# Fitting a nanobody to cytochrome c6

A protein surface rich in glycine and proline is an awkward thing to grip. Glycine has no side chain, and proline has a compact ring with no backbone NH to donate a hydrogen bond. The site here, on cytochrome c6 from Euglena gracilis, combines loops of this kind with a short, mostly polar stretch of helix.

The target sequence: GGADVFADNCSTCHVNGGNVISAGKVLSKTAIEEYLDGGYTKEAIEYQVRNGKGPMPAWEGVLSEDEIVAVTDYVYTQAGGAWANVS

The starting binder, a 113-residue nanobody: DVQLQASGGGSVQAGGSLRLSCVASQNVSSFDSLGWYRQVPGSQRERVALIILDLISYAGSVEGRFTISRDNAKNSIYLQMNNLKPEDSAVYYCRAQNDGSYWGQGTQVTVSS

Predicted structure:
Amino acid sequence: GGADVFADNCSTCHVNGGNVISAGKVLSKTAIEEYLDGGYTKEAIEYQVRNGKGPMPAWEGVLSEDEIVAVTDYVYTQAGGAWANVS
Amino acid sequence: DVQLQASGGGSVQAGGSLRLSCVASQNVSSFDSLGWYRQVPGSQRERVALIILDLISYAGSVEGRFTISRDNAKNSIYLQMNNLKPEDSAVYYCRAQNDGSYWGQGTQVTVSS
């Protein structure tokens, strides 16, 4: 599921919803609303996963469609919940 | 335009080693992300190893057995593959990414049991 996809592919840089590459661009709802084009939406998160940005690799064609949807849903849920207070 | 040329594939017995090379047509230090991916026919490409700025990340299935590295003087990235298993058989592709994304043509690795 989405948690497994995240653990396998994303957690190296986004451990515990943080960001070890770009300080402040963490995966909390508040941070995502501020830095992500399109704000805190599944559509904006999915776009970033597919296309990458700067040091974040594009995952289109590497993760399956189901995996992209699952990890997007996971990030969205965690950003509004468990990761809401990450700084 | 950026071109990547991958080489070093071949056939090897399980437990063996291979080293893959990928030569870029421009300085590899100009990319934000460099990596190796692999693909088995009928499946999508999967991540094997990435260098993202100074951070290195491996797929769980290869961690401890594969090592990614780069040589800026030779505009090259490498994948040292040790203790190879039949499930490592695939076409291996190198990738470099900045504003654009560039792929090599692939090199076949076949591991016999």

Numbering runs sequentially along each chain, with no antibody scheme applied. All structures and binding outcomes here are computed, and none is measured. A script picks the changes, and each variant is compared with its parent, the best design so far.

## Hydrophobic side chains in CDR2

The first variant carries I52Q in the binder's CDR2. The starting design has no reliable pose, so I52 has no contacts to assign. Introducing I52Q is predicted to lower binding. The pose stays uncertain, leaving no structural explanation, and the change is dropped.

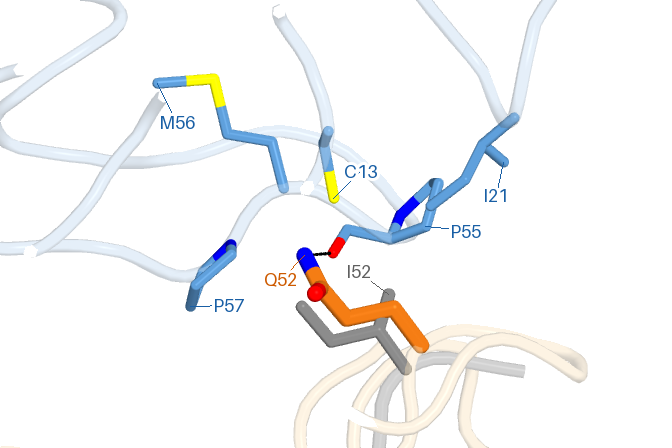
I52Q near target C13, I21, P55, M56 and P57, with the old side chain gray, the new one orange and target residues blue. The close-ups each come from a single predicted structure, whose polar contacts are dashed; the description keeps to bonds found in a majority of the models.

I52D puts a negative charge at the same unplaced position. Once it is in the sequence, predicted affinity is lower. Again no pose is dependable, though both results suggest that position 52 prefers a hydrocarbon side chain.

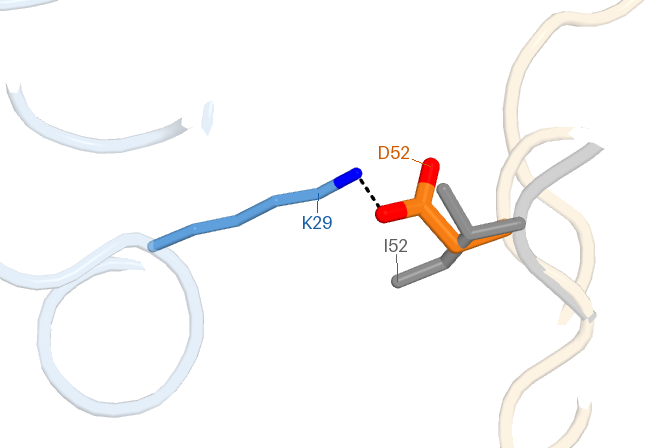
I52D with target K29, the old binder laid onto the new pose.

L55T swaps another CDR2 residue with no established contacts for a smaller, more polar one. The computed verdict is worse binding. The complex is still too uncertain to show why, and the starting design remains the parent.

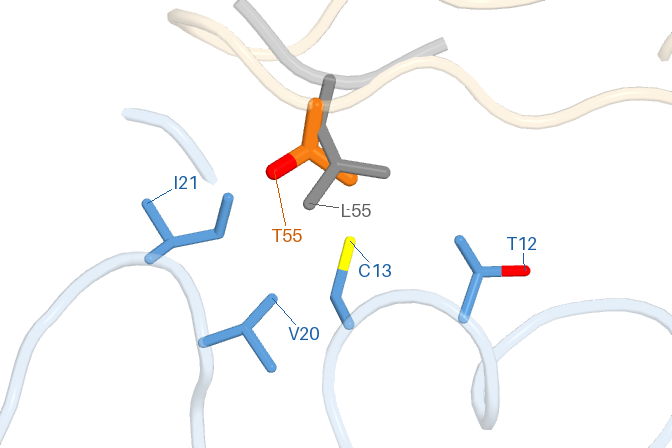
L55T with target T12, C13, V20 and I21.

## Where CDR1 meets the target

S33V replaces a CDR1 serine, also without a known partner, with valine. The change is predicted to raise binding greatly, and it is kept. A confident pose appears, with V33 resting against target P55 and P57. Proline rings are largely nonpolar, so valine's methyl groups probably suit them better than a hydroxyl does.

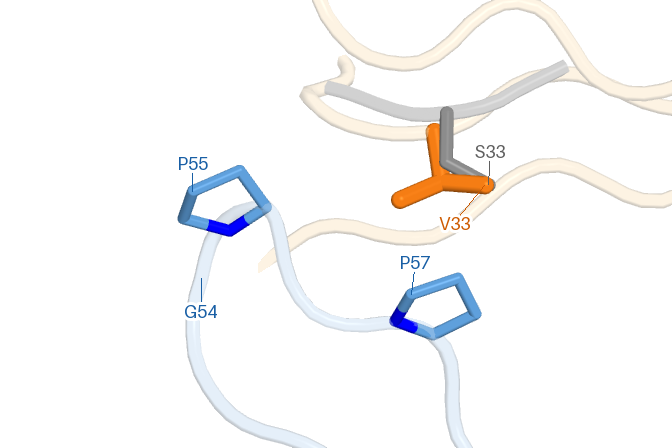
S33V with target G54, P55 and P57.

Next come V28I and V33I together. Binder V28 has no consistent contact, while V33 lies on the two prolines. With both changes, expected affinity is lower, and neither is kept. I28 still finds no steady partner, and I33 adds target M56 to its contacts. However, binder D32 loses target P55, and binder Q97 loses its hydrogen bond to the target's G54 backbone. Extra bulk at 33 may nudge these neighbors away, although the two changes are not tested separately.

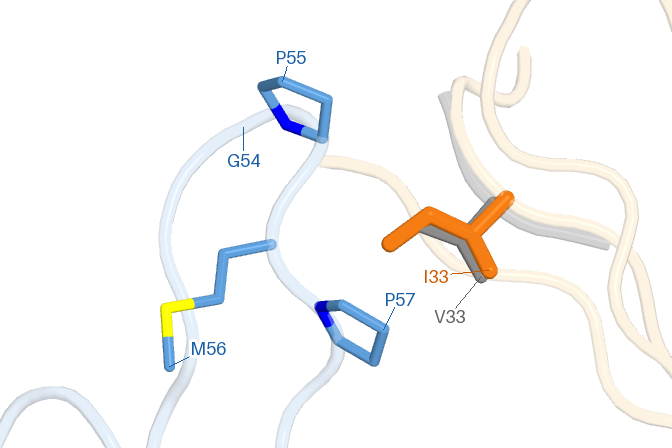
V33I with target G54, P55, M56 and P57.

## Along CDR2 and out to CDR3

L50I moves the branch point of a binder leucine that leans on target P57. The models leave binding about intact, and the parent stays. I50 only grazes the proline, so this contact can apparently loosen at little cost.

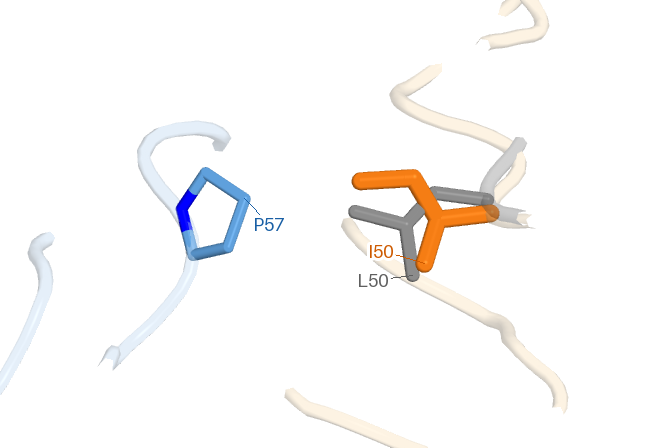
L50I with target P57.

L53I and S57D arrive as a pair. Binder L53 sits against target P55, and binder S57 both touches and hydrogen-bonds to target T12. The predicted verdict is improved binding, and both changes carry forward. I53 and D57 keep the same partners, so the contacts do not explain the gain. A carboxylate may accept threonine's hydrogen bond more strongly, but neither change can take the credit alone.

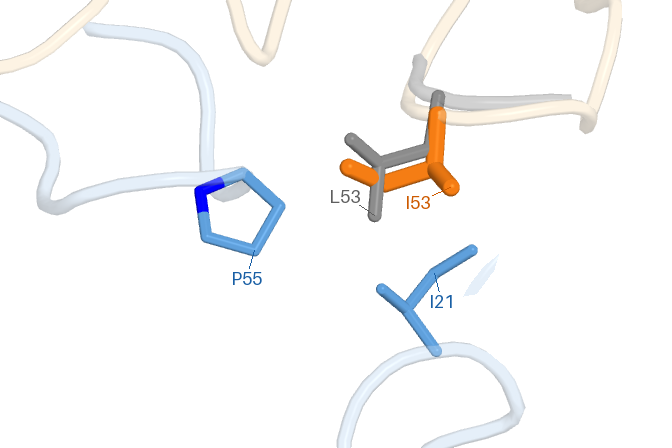
L53I with target I21 and P55.

N98R places a long, positive side chain in CDR3, where asparagine just brushes target G54. Introducing it leaves predicted binding much the same, and it is not adopted. R98 makes no lasting contact, which suggests a position at the edge of the interface.

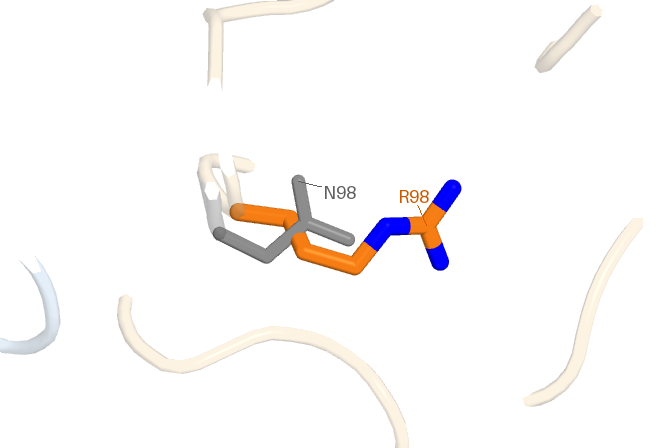
N98R, with no target residue close enough to draw.

I52V removes one carbon from a binder residue that now contacts target I21, P55 and P57. Once valine is there, computed affinity is higher, and this variant becomes the parent. V52 keeps I21 and P55 while giving up P57. A slightly smaller side chain may let the surfaces settle together, while retaining the nonpolar character that glutamine and aspartate lack.

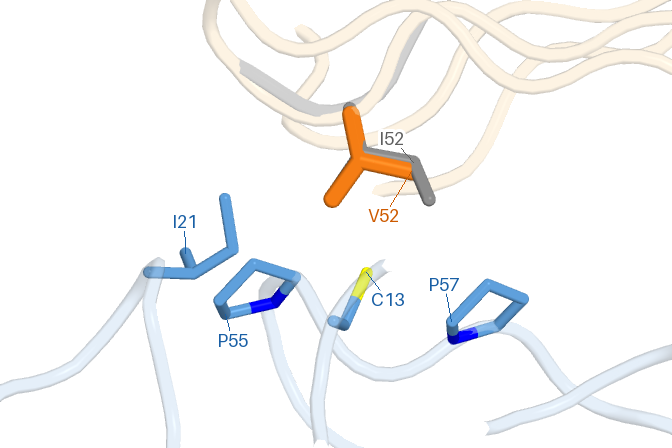
I52V with target C13, I21, P55 and P57.

L50V shortens the binder leucine that meets target P57. Binding in the models worsens, so leucine stays. V50 has no steady contact with the target. Isoleucine still just reaches the proline, whereas valine seems to fall short.

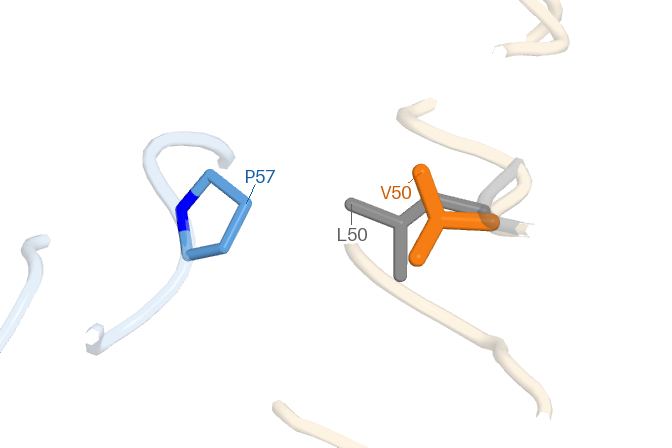
L50V with target P57.

## The target's loop backbone

V33F and Q97N enlarge one binder side chain and shorten another. V33 covers target P55 and P57, while Q97 touches P57 and hydrogen-bonds to the backbone of G54, M56 and A58. Introducing the pair is predicted to lower binding sharply, and both are discarded. The pose is no longer reliable. Phenylalanine could crowd the prolines, asparagine could be too short to reach the backbone, or both.

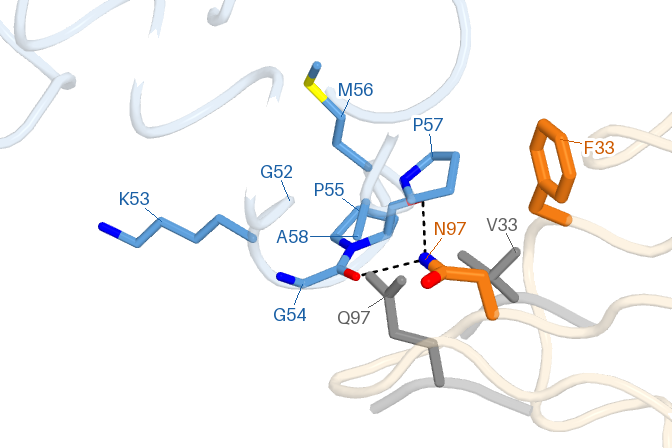
Q97N and V33F with target G52, K53, G54, P55, M56, P57 and A58.

R95Y replaces a CDR3 arginine that hydrogen-bonds to the backbone of target A58. With tyrosine in place, expected affinity is far lower, so arginine is retained. Y95 only skims A58, and the bond is gone. A rigid ring probably cannot position a donor as arginine's flexible chain can.

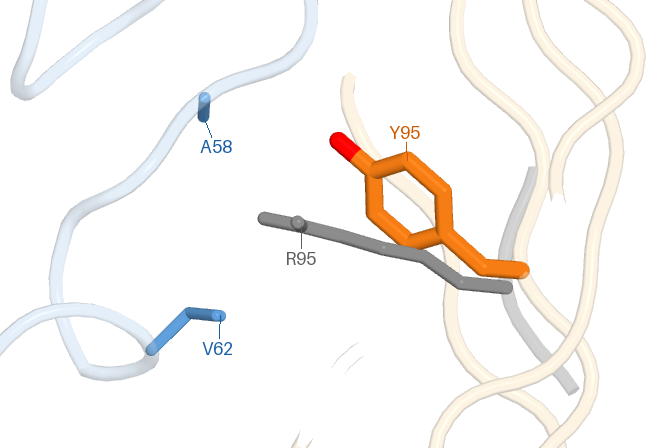
R95Y with target A58 and V62.

## The helix side of the site

D57K reverses the charge of the binder residue that touches and hydrogen-bonds to target T12. The computed verdict is much worse binding, and the change is rejected. No dependable pose remains. Serine and aspartate are both short and can accept a hydrogen bond, while lysine is long and its charged tip only donates, a likely mismatch here.

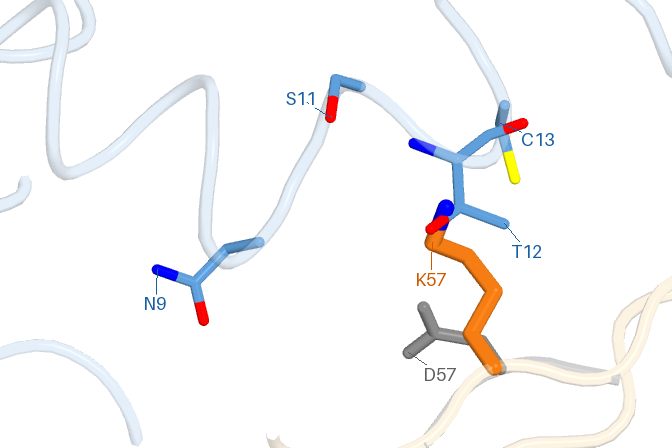
D57K with target N9, S11, T12 and C13, the variant laid onto the earlier design's pose.

L55I and D57G alter two binder residues that meet target T12, with L55 also touching target I21. Together they are predicted to weaken binding greatly, and the parent stands. I55 shifts to target V20 and I21, and binder I53 picks up I21, but G57 hardly reaches T12 and loses the hydrogen bond. The new nonpolar contacts seem not to make up for releasing T12, though each change's share is unknown.

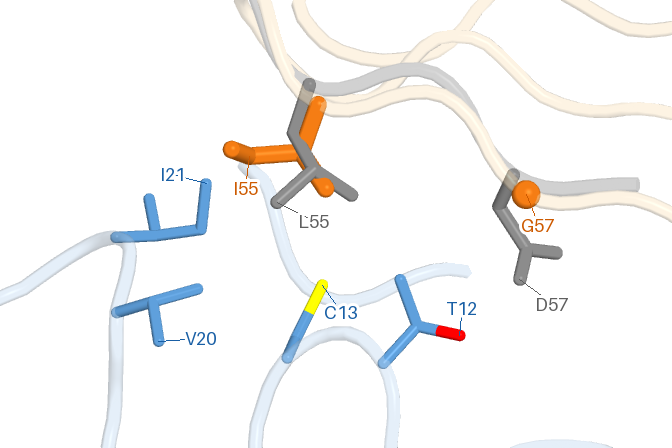
L55I and D57G with target T12, C13, V20 and I21.

## Around the target's G54 and P55

N98Y tries an aromatic ring where the binder's asparagine grazes target G54. Once it is in the sequence, modelled affinity is essentially unchanged, and asparagine stays. Y98 makes the same faint contact. As with arginine, the side chain appears too peripheral to matter much.

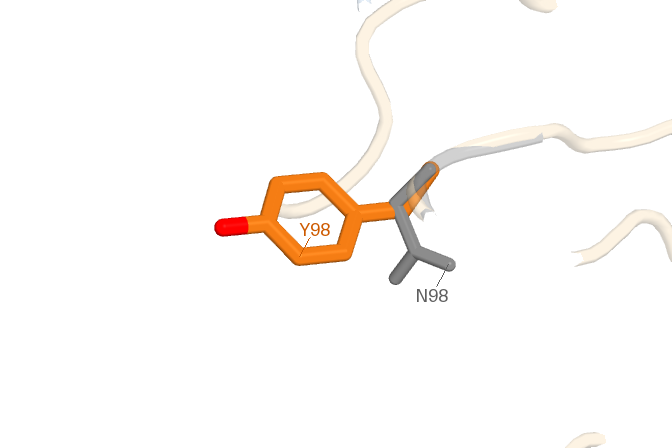
N98Y, with no target residue near enough to show.

D32L and V52S make one binder position nonpolar and another polar. D32 lies against target G54 and P55, and V52 against I21 and P55. The predicted verdict is far worse binding, and neither change is kept. The pose becomes uncertain. Serine's involvement fits the poor showing of other polar residues at 52, but D32L may contribute too.

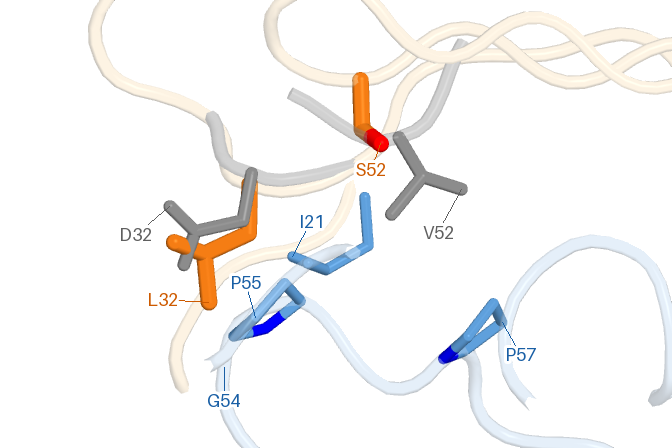
D32L and V52S with target I21, G54, P55 and P57, the variant laid onto the earlier design's pose.

## What the target asks of a binder

The best design carries S33V, I52V, L53I and S57D. It has a confident modelled interface and is predicted to bind far better than the start.

Its sequence: DVQLQASGGGSVQAGGSLRLSCVASQNVSSFDVLGWYRQVPGSQRERVALIVIDLIDYAGSVEGRFTISRDNAKNSIYLQMNNLKPEDSAVYYCRAQNDGSYWGQGTQVTVSS

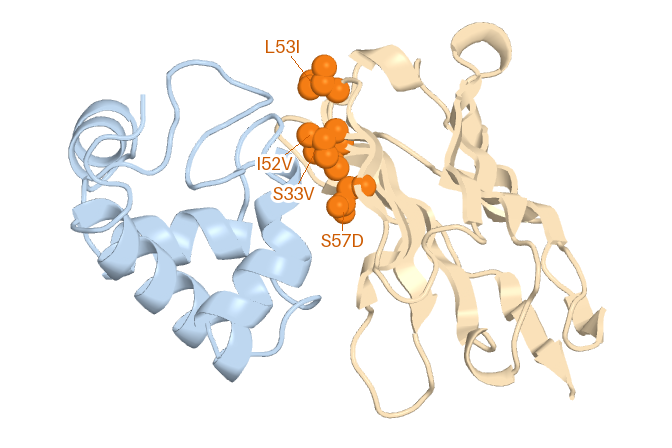
The final complex, with the target pale blue, the binder pale orange and side chains that differ from the start as orange spheres.

The predictions favor closely fitted aliphatic side chains over the target's I21, P55 and P57. On the binder, that means valine at 33 and 52, and leucine or isoleucine at 50. I53 and D32 also lie against target P55, and L55 spans target I21 and T12.

Around this patch, the models favor polar groups with the right reach: binder R95 and Q97 for the target's loop backbone, and a short acceptor such as D57 for T12. Binder position 98 tolerates quite different side chains. The framework also makes contacts, though no variant tests them: binder Y37 meets target V62, Q44 meets G61 through L63, and R47 meets D8, N9 and W59.

The predictions argue against polar residues at binder position 52, shortening 50 to valine, lysine at 57 and tyrosine at 95. Paired changes also counsel caution about enlarging 33, shortening 97 or removing the side chain at 57. Overall, they favor covering the prolines without crowding them, while preserving the hydrogen bonds on either side.